Shaping a nanobody against a cofactor biosynthesis protein

The target is a dinitrogenase iron-molybdenum cofactor biosynthesis protein, or possibly one domain of it, and the binder is a 118-residue nanobody. Nothing here comes from a binding measurement: structures and outcomes alike are predictions.

Target sequence: MRIAVSATEADYNVAGVDPRFGRCSFFIIYDTETGEWSSFPNPAKDAVGGAAIKAVEFLKSKNVDVVVTGNLGPNATSSLTAAGIRAITGVTGKVLNAVKRAGE

Starting nanobody: EVQLVESGGGLVQPGGSLRLSCAASGYTISSFYLGWYRQAPGKGREFVAAISSSGTIYYADSVKGRFTISRDNSKNTVYLQMNSLRAEDTAVYYCAAYNFSAGGKDYWGQGTQVTVSS

In silico complex, binder last:
């Protein structure tokens, strides 16, 4: 299972959850099967429009199963559903703790 | 298929400088997010720097002010200028490329070793 967290910075050891989904600074991805962490600048952050849709396209391209984030709007919710990505919202605090929410 | 080849690694004293290059073949890099990652022994792969297709630049906090990423689309090459090197910068440095195309395939180079020791 591949879990993405919207993150404030790249280092998963210290990063906090970014409350924004579509315009978060980084996506940090944890693979529960390999135990590997990866960090990516969010390519949608600087989009003129459609940031939520572009963020979902990026997560789909990374084979993400679950995203953990703060807030979602209707466009992000619809796009995640269409992509088959489960969303866990209202999450704050450290990325290291946030990834555990995907088991809930 | 995109191929990425890193060069410019080596042994350097603390405070020294190195310039890494990553030459791409198979596709033009102008539409890619291009980045540098590094992996030290016993650690996971760590983000270092990236430059978007529009020229937006990202750095890990640990390298800000010391490292500079740039790209030369005419040479299909991305660079990492590393200044004020420290022992903790010792790692294998990987070049990576990403495009929004369907399937979202990541492309990775073979890595180049950077060793900072007195």
């Amino acid at each position: 299972m591949r879990i993405a967290v919207s993150a404030t910075e790249a280092d998963y050891n210290v990063a906090g959850v970014d409350p924004r989904f579509g315009r978060c600074s980084f996506f940090i991805i944890y693979d529960t099967e390999t135990g590997e962490w990866s960090s990516f600048p969010n390519p949608a952050k600087d989009a003129v429009g459609g940031a939520a849709i572009k963020a979902v396209e990026f997560l789909k391209s990374k084979n993400v199963d679950v995203v953990v984030t703060g807030n979602l709007g209707p466009n992000a919710t619809s796009s995640l559903t269409a992509a088959g990505i489960r969303a866990i919202t209202g999450v704050t605090g450290k990325v290291l703790n946030a990834v555990k929410r995907a088991g809930e | 298929e995109v191929q990425l080849v890193e060069s410019g690694g080596g042994l350097v004293q603390p405070g020294g400088s190195l310039r890494l290059s990553c030459a791409a073949s198979g596709y033009t890099i102008s539409s890619f997010y291009l980045g540098w990652y590094r992996q030290a022994p016993g650690k996971g792969r760590e983000f270092v720097a990236a430059i978007s297709s529009s020229g937006t630049i990202y750095y890990a906090d640990s390298v800000k002010g010391r490292f500079t990423i740039s790209r030369d689309n005419s040479k299909n090459t991305v660079y990492l200028q590393m200044n004020s090197l420290r022992a903790e910068d010792t790692a294998v440095y990987y070049c990576a490329a990403y495009n929004f195309s369907a399937g979202g395939k990541d492309y990775w180079g073979q890595g180049t070793q950077v060793t900072v020791s007195s």

The target's site centres on a strand carrying Ser39, Phe40 and Pro41, which runs into a loop from Asn42 to Asp46. Nearby are Phe26 on another strand and a helix presenting Lys54, Phe58, Ser61 and Lys62.

Residues are numbered sequentially along each chain, not by an antibody scheme. Every swap is in the nanobody, and each mutant is built from and compared with the reference, the best design so far.

What does p.Asp106Ser do in CDR3?

Result: The mutant is a much poorer predicted binder. Asp106 forms a salt bridge with target Lys62, and without it no reliable pose emerges. Serine cannot supply the negative charge, on which the starting design may depend.

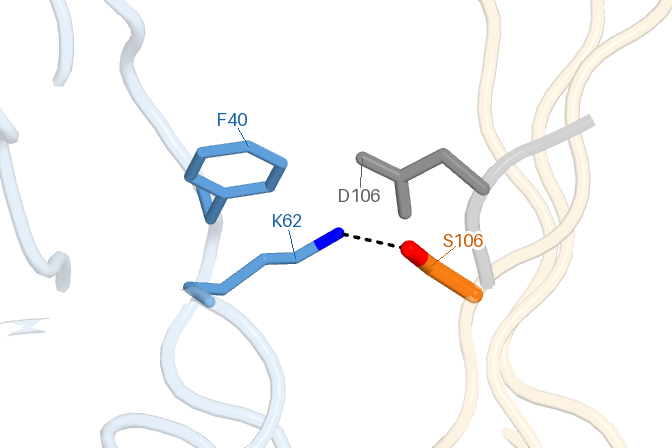
The p.Asp106Ser swap near target Phe40 and Lys62, with the old side chain gray, the new one orange and target residues blue. These views use one predicted model apiece and draw its polar contacts as dashes; the description keeps to bonds found in a majority of the models.

How does p.Tyr58Gly fare in CDR2?

Result: It makes a far poorer predicted binder. Tyr58 rests against target Pro41 and hydrogen bonds to target Asp46. Glycine has no side chain for either job, which probably explains why the complex becomes uncertain.

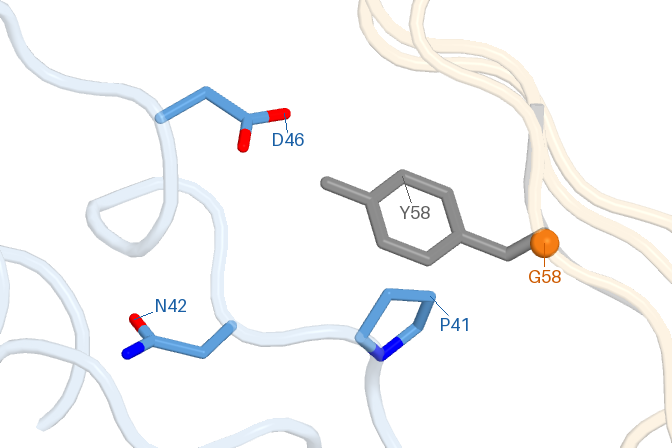
The p.Tyr58Gly swap, laid onto the reference pose, with target Pro41, Asn42 and Asp46.

What happens when p.Tyr58His joins the CDR3 swaps p.Tyr98Leu, p.Gly104Pro and p.Asp106Tyr?

Result: This is a much poorer predicted binder, with no dependable pose. The swaps alter Tyr58, the Lys62 salt bridge and Tyr98, which lies against target Phe58 and Ser61. Gly104 only grazes the helix. With so much changed, no single swap can be blamed.

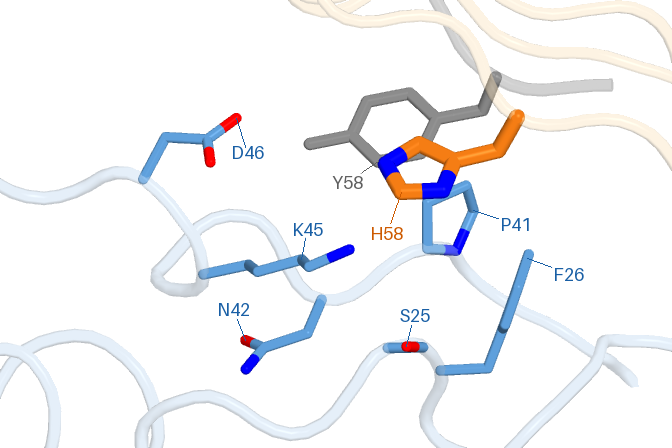
The p.Tyr58His swap with target Phe26, Pro41, Lys45 and Asp46.

What about p.Thr56Asp in CDR2?

Result: The mutant is a poorer predicted binder. Thr56 touches target Asp46 and hydrogen bonds to it, whereas the aspartate version finds no convincing placement. Replacing a hydroxyl with a negative charge beside another negative charge likely causes repulsion.

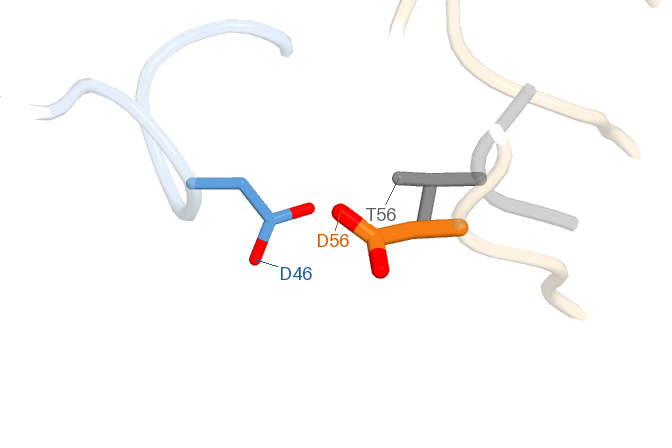
The p.Thr56Asp swap beside target Asp46.

How does p.Tyr33Ile play out in CDR1?

Result: It gives a better predicted binder and becomes the reference. Tyr33 leans on target Pro43 and hydrogen bonds to its backbone, while isoleucine keeps only the nonpolar contact, a natural match for a proline ring. Elsewhere, Tyr98 gains a hydrogen bond to the backbone of target Pro41, and Tyr58 loses its bond to Asp46. The smaller side chain may let its neighbours settle differently.

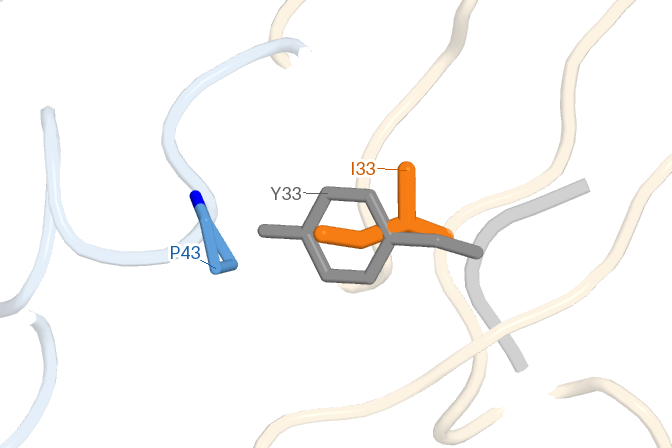
The p.Tyr33Ile swap beside target Pro43.

What comes of p.Ile33Thr, p.Tyr58Ser and the CDR3 swap p.Ser101Lys?

Result: Together they make a far poorer predicted binder, without a trustworthy pose. In the reference, Tyr58 lies against target Phe26, Pro41 and Lys45 and hydrogen bonds to the Asn42 backbone. Serine keeps a hydroxyl but lacks the ring's reach. Threonine also offers Pro43 less nonpolar surface, so the causes may add up. Ser101 hardly meets the target.

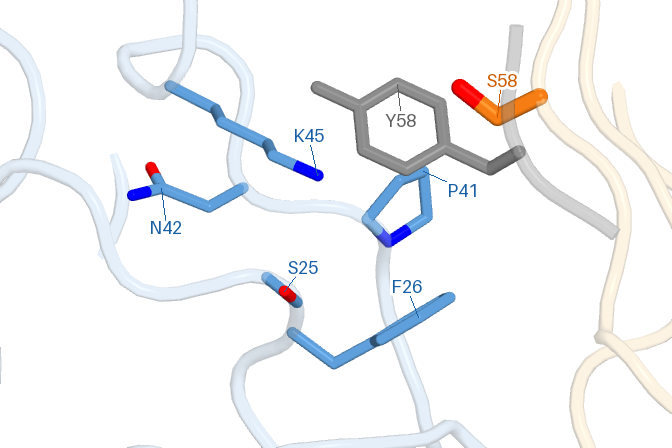
The p.Tyr58Ser swap with target Phe26, Pro41, Asn42 and Lys45.

And p.Tyr58Asp with p.Tyr98Gly and p.Phe100Tyr?

Result: The mutant is a much poorer predicted binder, and it docks differently. Asp58 now meets target Asn75, and Gly98 loses the tyrosine's hold on target Phe40, Pro41 and Phe58. In CDR3, Tyr100 retains the phenylalanine's contacts with target Pro43 and Lys54, adding Glu57 and a hydrogen bond to Lys54. Those gains apparently cannot offset the loss of two rings.

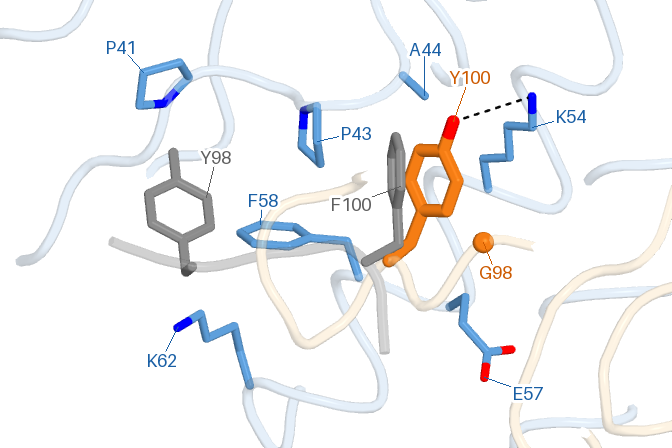
The p.Phe100Tyr and p.Tyr98Gly swaps with target Pro41, Pro43, Lys54, Glu57 and Phe58.

What does p.Tyr58Gln do by itself?

Result: A far poorer predicted binder emerges, with an uncertain pose. Glutamine can form hydrogen bonds but has no broad ring to lay against target Phe26 and Pro41. This single swap suggests that polar reach alone is not enough here.

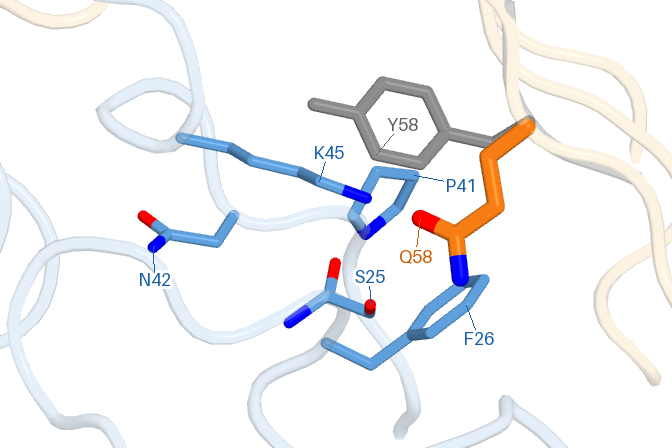
The p.Tyr58Gln swap, laid onto the reference pose, with target Phe26, Pro41, Asn42 and Lys45.

How do p.Tyr58Glu, p.Phe100Lys, p.Ser101Leu and p.Asp106Arg work together?

Result: They yield a much poorer predicted binder that cannot be placed reliably. Two rings that cover the target's prolines give way to charged chains. Lys100 would also sit near target Lys54, and Arg106 near Lys62, so repulsion may compound the lost packing.

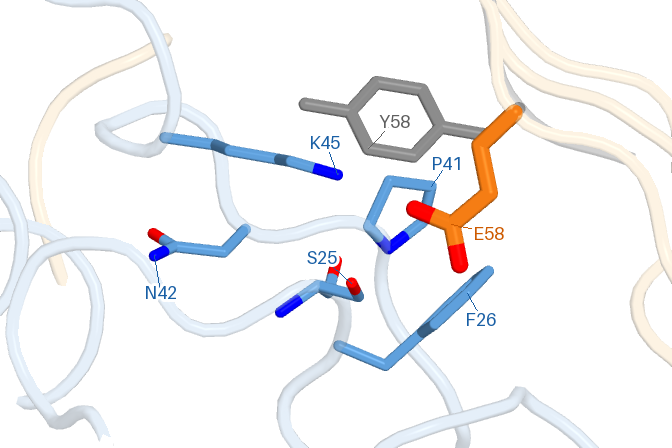
The p.Tyr58Glu swap, laid onto the reference pose, with target Phe26, Pro41 and Lys45.

What about p.Ile33Thr, p.Tyr98Trp and p.Asp106Leu?

Result: This mutant is a far poorer predicted binder, with no clear docking. Tryptophan is bulkier than Tyr98 and lacks its hydroxyl, leucine cannot pair with target Lys62, and threonine is a more polar partner for Pro43. Any of these could contribute.

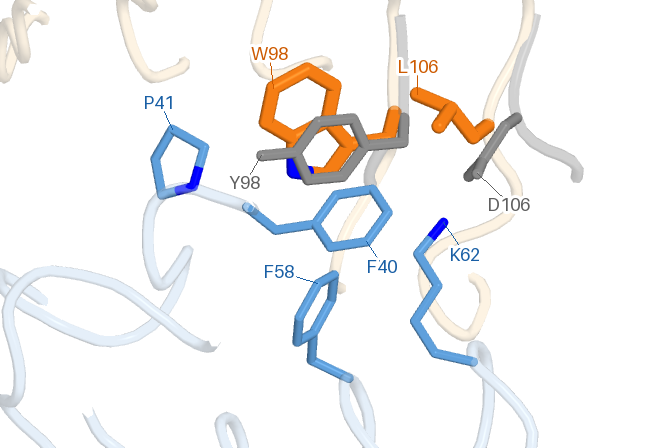
The p.Tyr98Trp and p.Asp106Leu swaps, laid onto the reference pose, with target Phe40, Pro41, Phe58 and Lys62.

What follows from p.Ser54Val in CDR2, with p.Phe100Tyr and p.Asp106Ser?

Result: The combination is a better predicted binder, and all three swaps carry forward. Val54 reaches target Asp46, where serine made no lasting contact, although Thr56 stops packing there. Tyr100 adds target Ala44 and Ala47 to Pro43 and Lys54, and Tyr98 gains Pro43. Ser106 replaces the Lys62 salt bridge with a hydrogen bond. That swap was costly alone in the starting design, so broader packing may now make the charge dispensable.

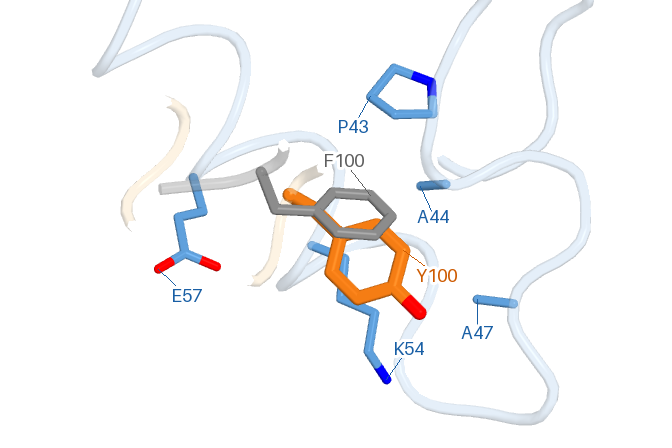
The p.Phe100Tyr swap with target Pro43, Ala44, Ala47 and Lys54.

How do p.Ile33Phe, p.Val54Gly and p.Tyr100Phe fare?

Result: They produce a much poorer predicted binder. Phe33 touches target Pro41 as well as Pro43, but Gly54 lets go of Asp46 and Phe100 loses Ala47. Framework Tyr37 trades its hydrogen bond to the target's Ser39 backbone for contact with Phe40, while Tyr98 loses Phe40 and its Pro41 bond. A ring at 33 may crowd these neighbours, though that effect is not isolated.

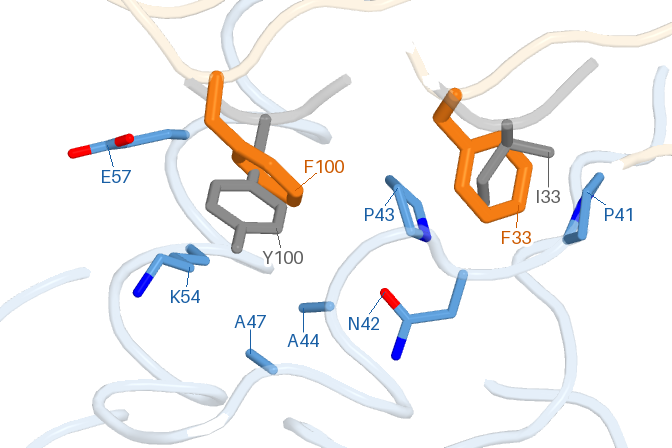
The p.Tyr100Phe and p.Ile33Phe swaps with target Pro41, Pro43, Ala44, Ala47 and Lys54.

What happens with p.Val54Arg, p.Thr56Lys and p.Tyr100Lys?

Result: The mutant is a far poorer predicted binder and lacks a credible pose. Positive charges near target Asp46 look complementary, but these long chains replace Val54's close contact and Thr56's hydrogen bond. Lys100 also removes the ring from target Pro43, so the charges near Asp46 cannot be judged separately.

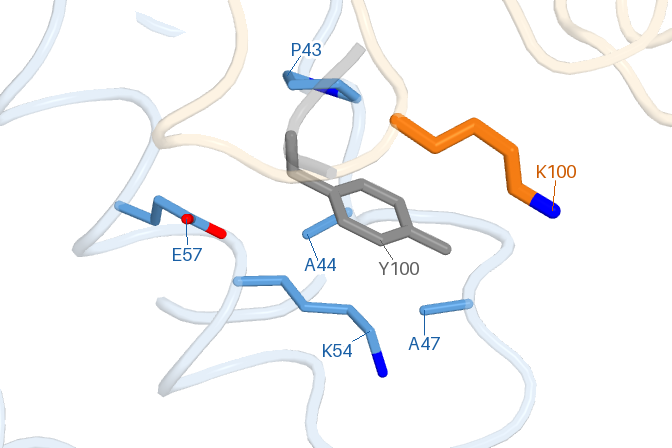
The p.Tyr100Lys swap, laid onto the reference pose, with target Pro43, Ala44, Ala47 and Lys54.

What is the effect of p.Thr56Val, p.Tyr58His and p.Tyr98Ser?

Result: It is a much poorer predicted binder, with its placement unresolved. Valine mimics threonine's shape but cannot hydrogen bond to target Asp46. Histidine and serine shrink the two tyrosines flanking the target's strand, plausibly weakening the grip from both sides.

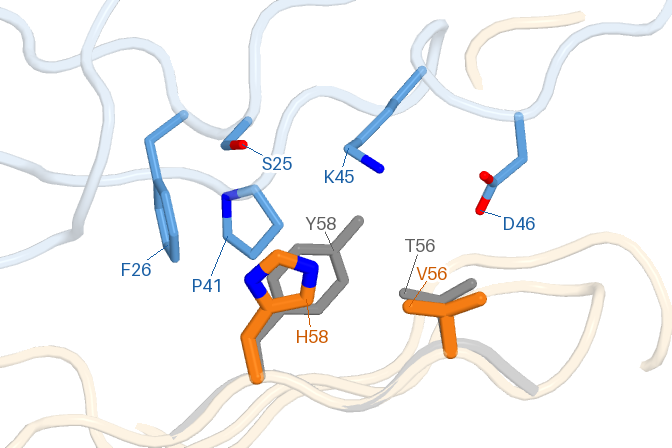
The p.Tyr58His and p.Thr56Val swaps, laid onto the reference pose, with target Phe26, Pro41 and Asp46.

And p.Ile33Trp, p.Tyr58Ile, p.Tyr98Val and p.Tyr100Trp?

Result: These make a far poorer predicted binder, with no firm pose. All four positions normally cover target Pro41 or Pro43. The replacements are hydrophobic, but two grow and two shrink, and three hydroxyls vanish, suggesting that nonpolar character alone does not suffice.

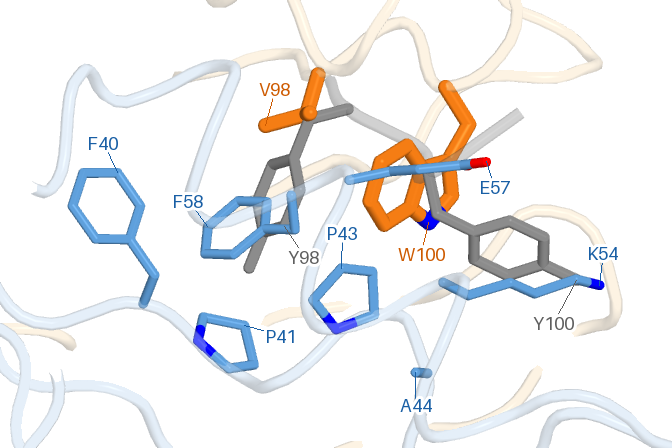
The p.Tyr100Trp and p.Tyr98Val swaps with target Phe40, Pro41, Pro43, Lys54 and Phe58.

How do p.Ser31Asp and p.Ile33Leu in CDR1 combine with p.Asn99Ser and p.Gly104Pro in CDR3?

Result: The mutant is a much better predicted binder and takes over as the reference. Leu33 spans target Pro41 and Pro43, where isoleucine reached only Pro43. Tyr37 gains target Phe40, and Tyr100 hydrogen bonds to the target's Lys54 backbone. Meanwhile Tyr98 loses Phe40 and its Pro41 bond, and Pro104 gives up glycine's backbone bond to target Ser61. Positions 31 and 99 have no stable target contact before or after. Leucine's fit or a proline-stiffened loop may help, but the contacts do not fully explain so large a gain.

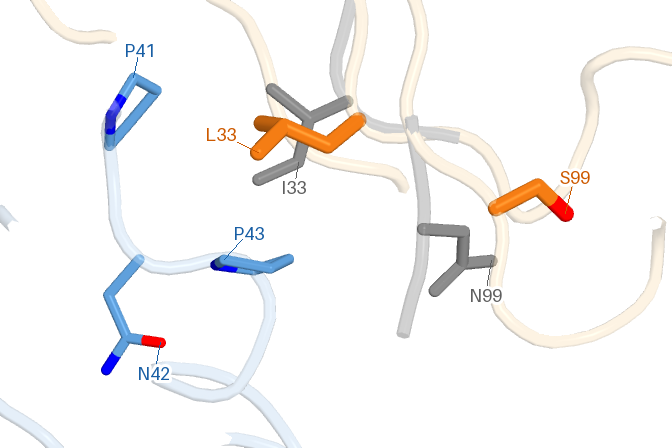
The p.Ile33Leu and p.Asn99Ser swaps with target Pro41, Asn42 and Pro43.

What do p.Leu33Val, p.Val54Leu and the CDR3 swap p.Lys105Leu bring?

Result: A much poorer predicted binder. The shorter Val33 keeps target Pro43 but loses Pro41. Leu54 still touches Asp46, and position 105 loses a glancing contact with target Ser61. Tyr37's Phe40 contact and Tyr100's backbone bond also disappear, consistent with a looser fit, though no swap is tested alone.

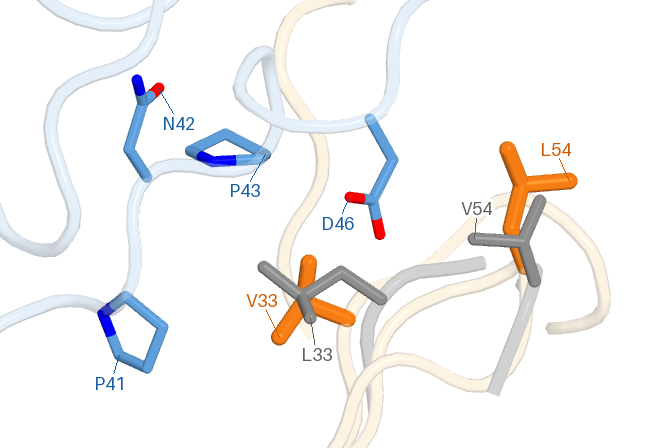
The p.Leu33Val and p.Val54Leu swaps with target Pro41, Pro43 and Asp46.

The best design overall carries p.Ser31Asp, p.Tyr33Leu, p.Ser54Val, p.Asn99Ser, p.Phe100Tyr, p.Gly104Pro and p.Asp106Ser. It is a far better predicted binder than the start, with a confidently modelled interface.

Final nanobody: EVQLVESGGGLVQPGGSLRLSCAASGYTISDFLLGWYRQAPGKGREFVAAISSVGTIYYADSVKGRFTISRDNSKNTVYLQMNSLRAEDTAVYYCAAYSYSAGPKSYWGQGTQVTVSS

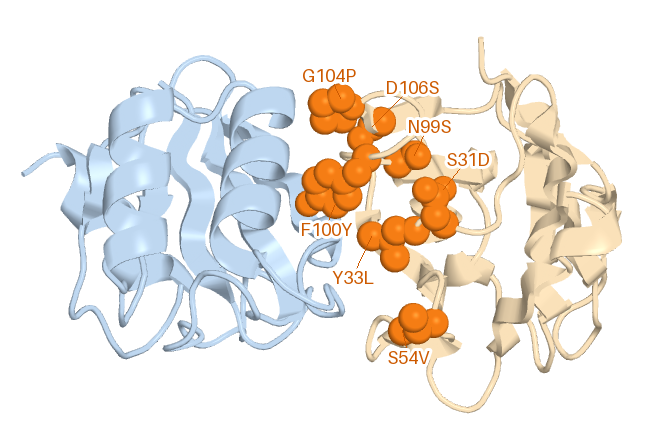
The final complex, with the target pale blue, the nanobody pale orange and side chains that differ from the start shown as orange spheres.

The predictions favor a nanobody that covers target Pro41 and Pro43 with well-fitted side chains. That means a medium aliphatic residue at 33, leucine in the best design, and tyrosines at 58, 98 and 100. Evidence is firmest for Tyr58, against target Phe26 and Pro41, since the others change only alongside further swaps. Framework Tyr37 and Phe47, never varied, also hold the target's strand.

Around target Asp46, the predictions favor the nanobody's small hydrogen bond donors Ser52 and Thr56, with Val54 alongside. Target Lys62 pairs with aspartate at 106, or with serine once other swaps are present. The things to avoid are a negative charge at 56, loss of the ring at 58 and, less certainly, smaller residues at 98, tryptophans around the prolines, or positive charges facing the helix's lysines.